Q: What surface does the antibody Fv cover on its target, a formyl transferase N-terminal domain-containing protein from Muribaculaceae?

A: It covers a strand and the helices on either side, where hydrophobic and charged side chains mix. The structures are computed, and every effect on binding comes from a calculation, not an experiment.

Q: The target sequence is MRKFLSSVSSTYKNEINRQSLRIAFFGEDSFSAVVVESLIKAGHEIAVVVIPKYNSNAYLRLYSLVERYGLKWILEKDINSPIVVAAVENARPDIGILVHFAKIIRDGLLKCASMGFINFHPSRLPYYRGLHRSTGR

The starting Fv, numbered sequentially along each chain, is VH: QVKLVQSGAEVKKPGASVKVSCKASGYTFPPEKIAWVRQAPGQGLEWIGEIFLIAAITNYAQKFQGRATMTADTSTSTVYMELSSLRSEDTAVYYCARQDDTTHALGVWGQGTTVTVSS VL: DIQMTQSPSSLSASVGDRVTITCQASQDIRNYLNWYQQKPGKAPKLLIYYAKFLESGVPSRFSGSGSGTDYTFTISSLQPEDIATYYCQQSFTRVNTFGGGTKVEIK

Folding the sequences together gives this model.
């Protein structure tokens, strides 16, 4: 159980630490702002930031960081819509990273990142979704 | 529907300032971003800057940095653009427009405000 | 700032003709390219956003294509009401940039 989580998490951490990556970042709140800034300081490129549109101000700290670093962003209610899929696809990300992200990522978005997606959620185990399933069995 | 209504025409002398208003109606203020675009007679469209209302952030094209100031009054659902140290080449129609949060295109435009700078 | 080179600056065509207008960006703008129509004395009207998506209520004879630095706007069959000036605009960077415009006339 804990060994499995460590193994999966360690594998993706090693890939992230080996090289500068193009990241499609999916976040909603202040915690996600801390994570995206850490990724930038680690030398990664944030190619696009996707934020679900809610009737709240929870995203303001994330948005302020987006403006400070000059990052490309999308604020949208339906994050699986054709326009969001097209924008993420054209960002040509290596990997998708979800932080405190409540919305479901569907196949259209999953296909946009060659290394797949990593989900960081406080109430869940980190897990991998994406294309690597075909090589790992 | 969603509408942007601008203040009336202005005639100014060189060196003066002008303040154009843009009042939003037909939706809950504030919209995320309002852009300002101008068009000199017989010329193309020129992007001046934008104001992101909820975060109180402004961005200006370099040409207008230091001369353009954008502000908002949420109690009246109104955005303002002030241009100082006016010159004859600032004679133009000034438009406000709402930027879409997803596409970043300008989908809703005000009717325009003519500003004439002449001695 | 991103430079936007729009061509041609003007054109004249017959009703029913296919009209093509191009925009070239000085760098990759990742399909953040919008097309506007402007008639004399009126504010611009959004026709196409994100290179290829039609704004609601825009006739299907209008289309857009392209990627990277090179974008194309097409009117498949020019109509008399399409007499206007057309502008491209990149919305990729915080400072947006318009192309120089293309005046379209009949005959």
């Amino acid at each position: 159980m804990r060994k499995f989580l460590s193994s999966v998490s360690s594998t993706y951490k090693n890939e992230i630490n080996r090289q500068s990556l193009r990241i499609a970042f999916f976040g909603e709140d202040s915690f996600s702002a801390v994570v995206v800034e850490s990724l930038i300081k680690a030398g990664h490129e944030i190619a696009v930031v996707v934020i679900p549109k809610y009737n709240s101000n929870a995203y303001l700290r994330l948005y302020s960081l987006v403006e400070r670093y000059g990052l490309k962003w999308i604020l949208e209610k339906d994050i699986n819509s054709p326009i969001v899929v097209a924008a993420v696809e054209n960002a040509r990300p290596d990997i998708g990273i979800l932080v405190h992200f409540a919305k479901i990522i569907r196949d259209g978005l999953l296909k946009c990142a060659s290394m797949g997606f990593i989900n960081f959620h406080p109430s869940r185990l980190p897990y991998y979704r994406g294309l690597h399933r075909s090589t790992g069995r | 529907q969603v509408k942007l209504v601008q203040s009336g025409a202005e005639v100014k002398k060189p060196g003066a300032s002008v303040k154009v208003s843009c009042k939003a109606s037909g939706y809950t203020f504030p919209p995320e971003k309002i852009a300002w675009v101008r068009q000199a007679p017989g010329q193309g469209l020129e992007w001046i800057g934008e104001i992101f209302l909820i975060a109180a952030i402004t961005n200006y094209a370099q040409k207008f940095q230091g001369r353009a100031t954008m502000t908002a009054d949420t109690s009246t659902s109104t955005v303002y653009m002030e241009l100082s140290s006016l010159r004859s080449e600032d004679t133009a129609v000034y438009y406000c427009a709402r930027q879409d949060d997803t596409t970043h295109a300008l989908g809703v435009w005000g009717q325009g405000t003519t500003v004439t700078v002449s001695s | 700032d991103i430079q936007m080179t729009q061509s041609p600056s003007s054109l004249s065509a017959s009703v029913g003709d296919r009209v093509t207008i191009t925009c070239q960006a000085s760098q990759d703008i990742r399909n953040y390219l919008n097309w506007y129509q402007q008639k004399p004395g009126k504010a611009p009207k959004l026709l196409i956003y994100y290179a290829k998506f039609l704004e609601s209520g825009v006739p299907s004879r209008f289309s857009g294509s392209g990627s990277g630095t090179d974008y194309t706007f097409t009117i498949s069959s020019l109509q008399p009401e399409d007499i206007a000036t057309y502008y491209c605009q990149q919305s990729f960077t915080r400072v947006n940039t318009f192309g120089g415009g293309t005046k379209v006339e009949i005959k």

What does Y to P at light position 32 do?

A: The calculation strongly disfavors it. Light Y32 packs against target K72, whereas proline makes no steady contact. Heavy H104 and light R30 also lose hydrogen bonds to the target, so proline may distort the loop too.

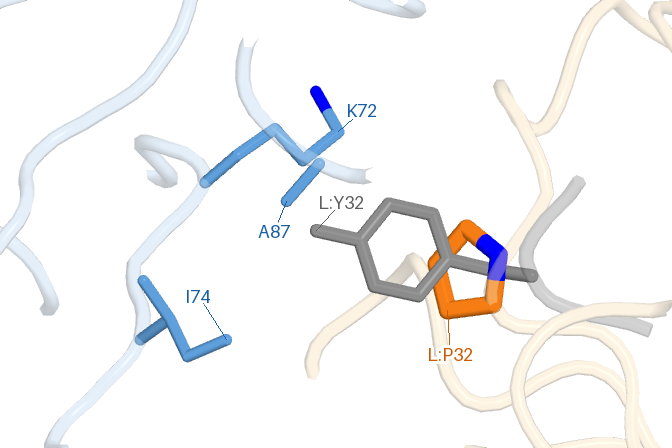
Y to P at light position 32 near target K72, I74 and A87, with the old side chain gray, the new orange and target residues blue. Each close-up shows one of several predicted models, with close polar atoms joined by dashes; the description keeps to bonds found in a majority of the models.

Q: And F to L at light position 92?

A: This mutant is disfavored. Leucine keeps the backbone hydrogen bond to target K72 but loses the ring's packing against it, probably the costly part.

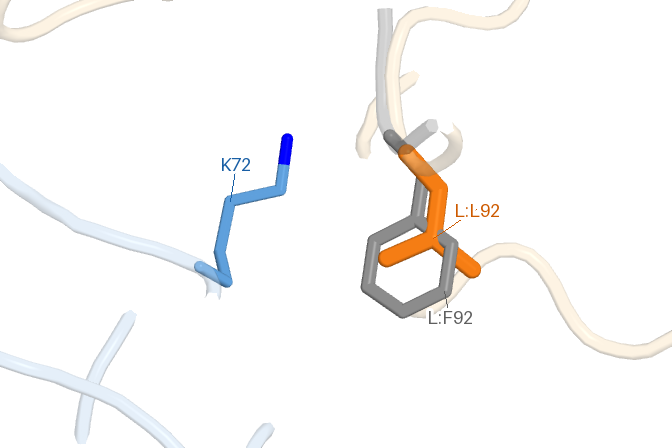
F to L at light position 92, beside target K72.

Q: What about Y to G at light position 32?

A: It is disfavored, though less than proline. Glycine has no side chain to pack on target K72, and heavy H104 and light S91 lose their hydrogen bonds to that lysine. A large ring apparently helps hold it in place.

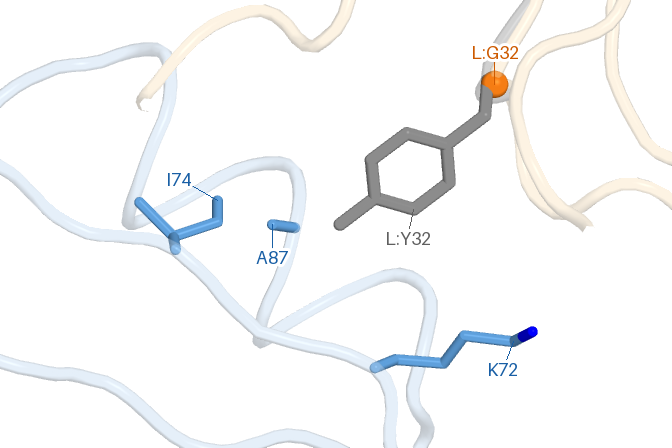
Y to G at light position 32, near target K72, I74 and A87.

Q: How does N to D at light position 31 fare?

A: The calculation is indifferent. Asparagine grazes target N90 and aspartate hydrogen-bonds to it, perhaps only replacing a bond to water. The parent sequence stays.

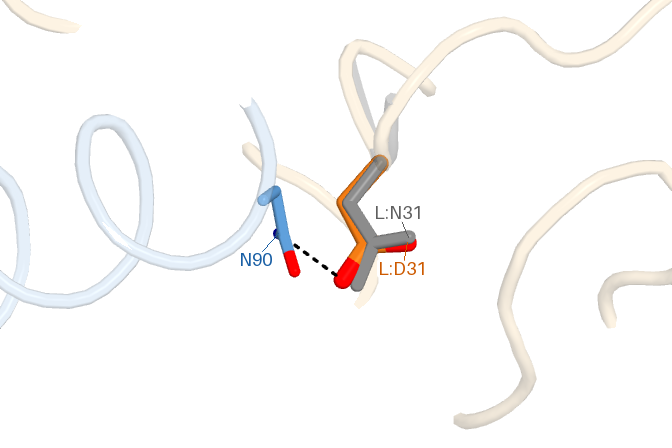
N to D at light position 31, beside target N90.

Q: Suppose the heavy chain takes P to D at position 30 and D to L at position 101?

A: The pair is favored and becomes the parent sequence. Neither residue at heavy 30 makes steady contact here. Heavy L101 gives up aspartate's salt bridge to target K53, keeps the packing and backbone hydrogen bond with L75, and adds packing on W73. Covering these hydrophobic residues plausibly outweighs the salt bridge, though neither edit is tested alone.

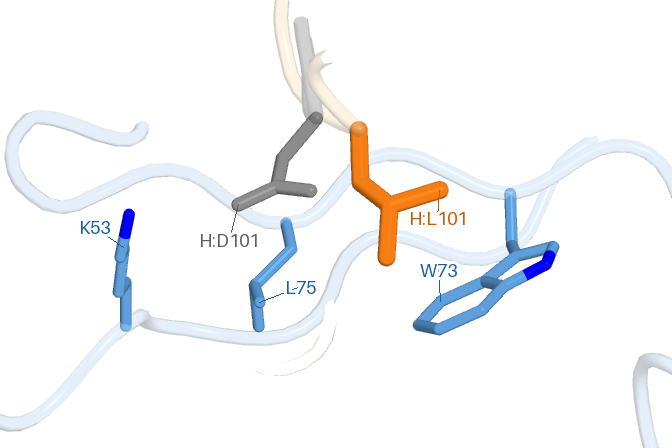
D to L at heavy position 101, with target K53, W73 and L75.

Q: What of I to S at heavy position 57 with F to Q at light position 92?

A: The calculation disfavors them. Serine hydrogen-bonds to target E67, which isoleucine only brushes. Glutamine, like leucine earlier, loses the packing on target K72, and light R30 loses its contacts. Either edit could be responsible.

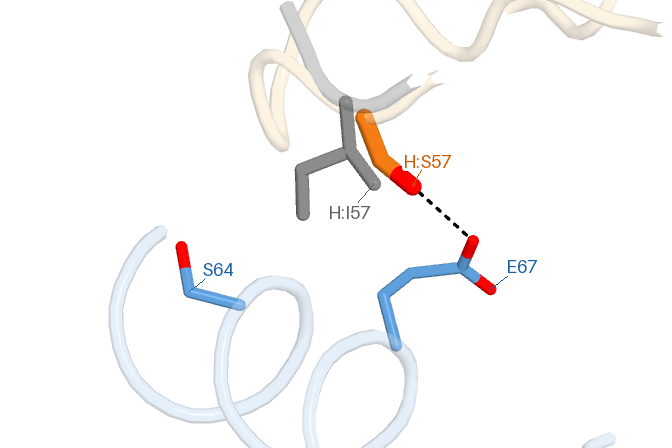
I to S at heavy position 57, near target S64 and E67.

Q: And L to I at heavy position 101 with R to N at light position 94?

A: This mutant is heavily disfavored, with no reliable pose to inspect. In the parent sequence, heavy L101 lies against target W73 and L75, while light R94 hydrogen-bonds to the backbone of target E67 and R68. Isoleucine branches closer to the backbone and may fit poorly, but the edits are not separated.

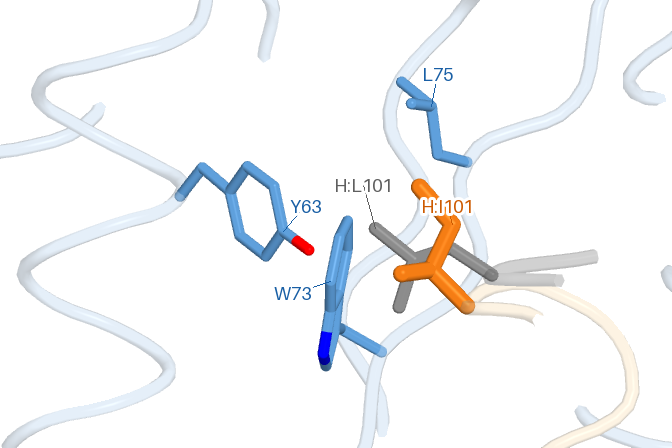
L to I at heavy position 101, near target Y63, W73 and L75.

Q: What if R to N at light position 94 comes with P to L at heavy position 31?

A: The calculation sees little difference, so neither is kept. Heavy L31 retains proline's packing on target Y63 but not L75, and light N94 loses arginine's hydrogen bonds. That this is tolerated casts suspicion on isoleucine in the previous mutant.

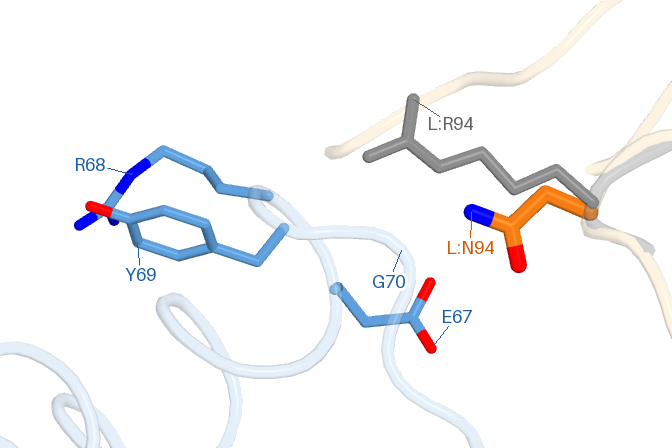
R to N at light position 94, near target E67, R68, Y69 and G70.

Q: How about S to D at light position 91?

A: It is disfavored. Aspartate keeps the backbone hydrogen bond to target K72 and adds a salt bridge, while heavy F52 loses its packing on target W73. Stripping water from the new charge may cost more than the bridge returns.

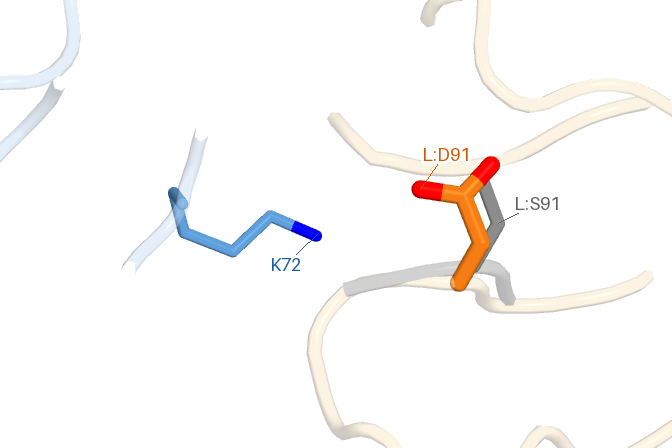
S to D at light position 91, beside target K72.

Q: What happens with Y to D at light position 50 and F to L at light position 53?

A: The calculation sharply disfavors the pair and cannot place the antibody with confidence. The original rings cover a target helix at P82, I83, A86 and A87, and light Y50 hydrogen-bonds to N90 and the A86 backbone. Smaller replacements, one charged, presumably suit this mostly nonpolar face poorly.

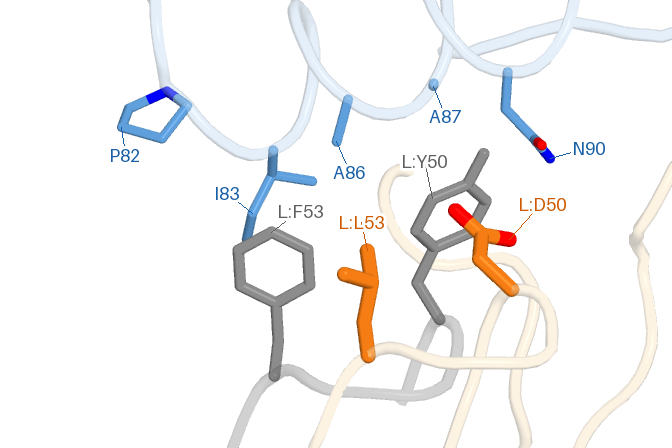
Y to D at light position 50 and F to L at light position 53, with target P82, I83, A86, A87 and N90.

Q: And P to L at heavy position 31 with Y to N at light position 50?

A: These are strongly disfavored. Heavy L31 has no steady contact, and of tyrosine's contacts, light N50 keeps only the packing on target I83. Since the heavy edit is tolerated in another pairing, the missing tyrosine is the likelier cause.

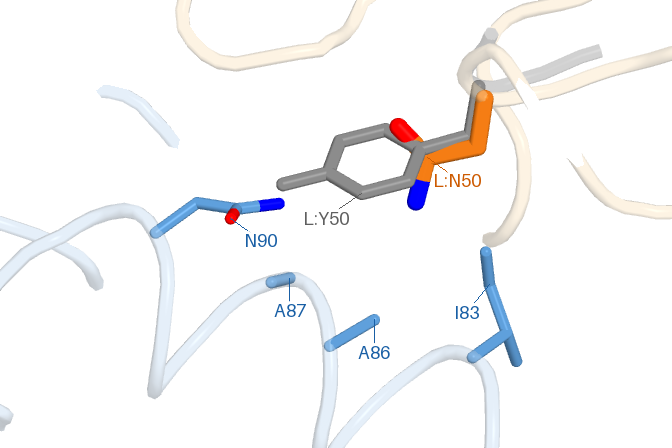
Y to N at light position 50, near target I83, A86, A87 and N90.

Q: What does Y to D at light position 50 do alone?

A: It is severely disfavored, again without a dependable pose. This edit suffices even with light F53 intact, suggesting that tyrosine's packing and hydrogen bonds anchor the light chain.

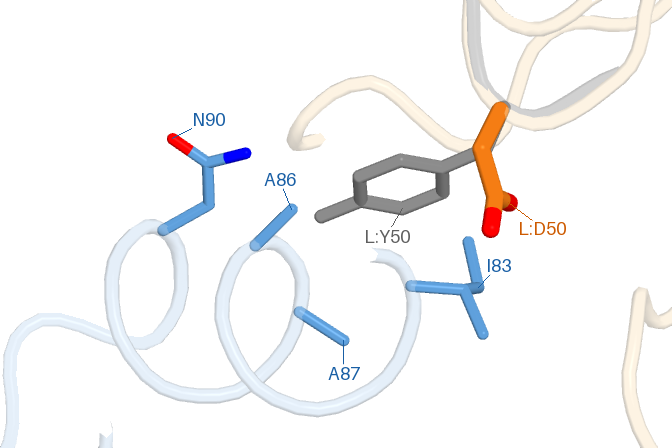
Y to D at light position 50, laid onto the parent sequence's pose, with target I83, A86, A87 and N90.

Q: What about F to L at heavy position 52 with N to G at light position 31?

A: Together they are about neutral and are not adopted. Heavy L52 still packs on target E67 and W73 but loses Y63. Light G31, like asparagine, hardly reaches target N90. Light R30 gains a hydrogen bond and light Y50 loses one, so effects may cancel.

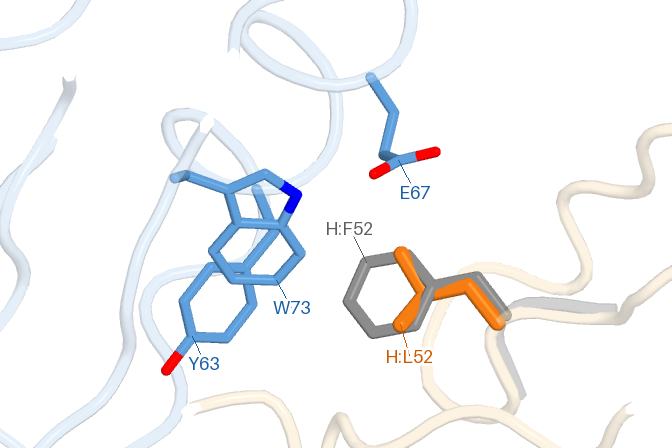
F to L at heavy position 52, with target Y63, E67 and W73.

Q: How does L to W at heavy position 101 compare?

A: The calculation disfavors it. Tryptophan packs on target K53 as well as W73 and L75, but loses the backbone hydrogen bond to L75. Its bulk may push the two backbones apart.

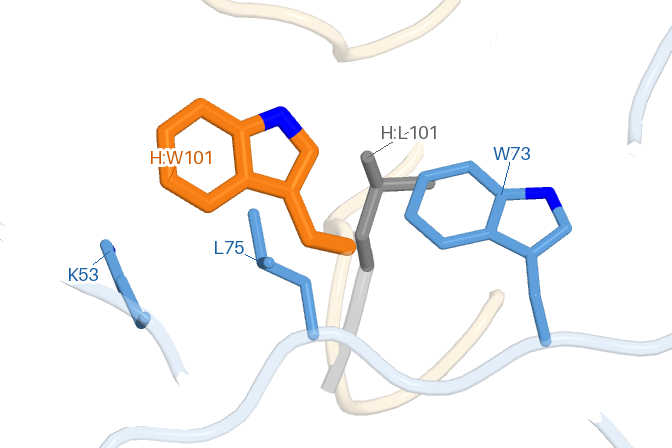
L to W at heavy position 101, with target K53, W73 and L75.

Q: And Y to W at light position 32?

A: This edit is favored and joins the parent sequence. Tryptophan keeps the packing on target K72 and extends to I74 and A87, spanning strand and helix. The broader ring seems to outweigh lost contacts nearby, including light F92's packing on K72.

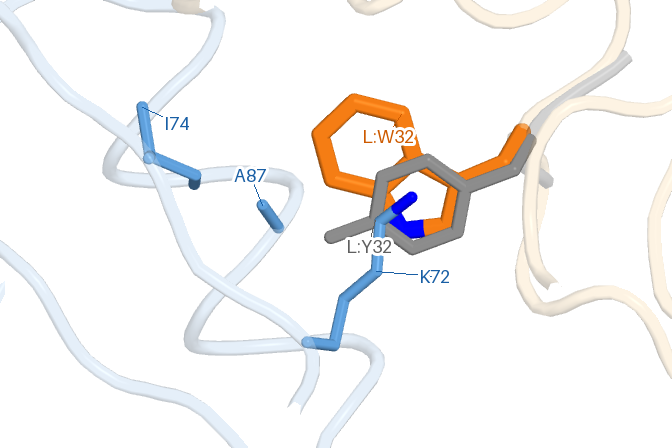
Y to W at light position 32, with target K72, I74 and A87.

Q: What about A to N at heavy position 55?

A: The calculation has no real preference, and alanine stays. It skims target L60 and S64, while asparagine skims Y63 and S64, so neither engages much.

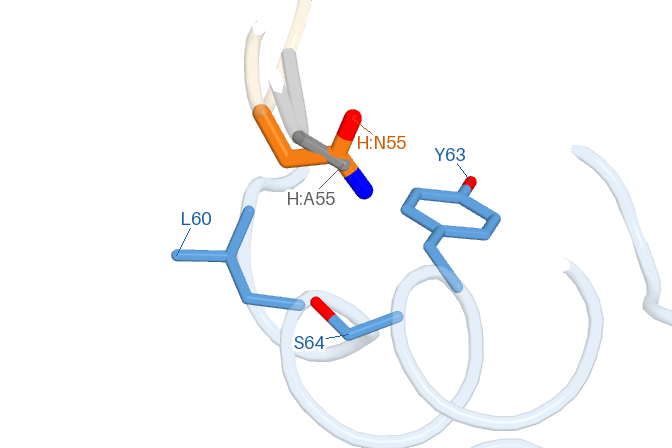
A to N at heavy position 55, near target L60, Y63 and S64.

Q: Which design is best overall?

A: The calculation favors the one with heavy D30, heavy L101 and light W32 far above the start. Its interface is confidently predicted, and heavy D30 now forms a salt bridge with target K53.

Its sequence is VH: QVKLVQSGAEVKKPGASVKVSCKASGYTFDPEKIAWVRQAPGQGLEWIGEIFLIAAITNYAQKFQGRATMTADTSTSTVYMELSSLRSEDTAVYYCARQDLTTHALGVWGQGTTVTVSS VL: DIQMTQSPSSLSASVGDRVTITCQASQDIRNWLNWYQQKPGKAPKLLIYYAKFLESGVPSRFSGSGSGTDYTFTISSLQPEDIATYYCQQSFTRVNTFGGGTKVEIK

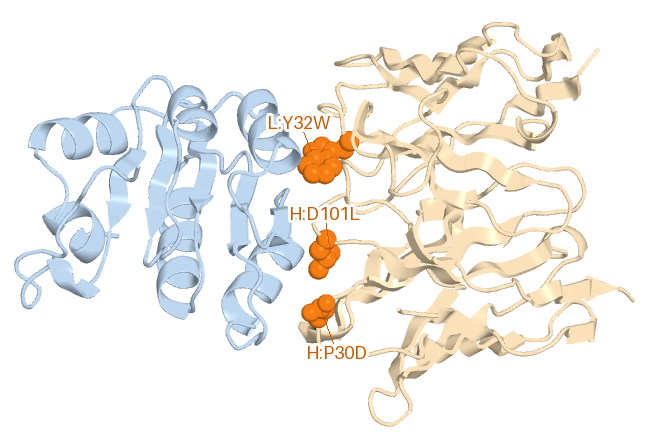
The final complex, target pale blue and binder pale orange, with side chains changed from the start as orange spheres.

Q: What does this target want from a binder?

A: The predictions favor well-fitted packing backed by hydrogen bonds. That means tyrosine at light 50 on the target helix around A86, tryptophan at light 32 across target K72, I74 and A87, and probably phenylalanine at light 92. They favor leucine at heavy 101, alongside aspartate at heavy 30, covering target W73 and L75 while keeping the backbone bond. Light 31 and heavy 55 appear more forgiving.

They weigh against small polar residues at light 50, proline or glycine at light 32, aspartate at light 91, and tryptophan or probably isoleucine at heavy 101.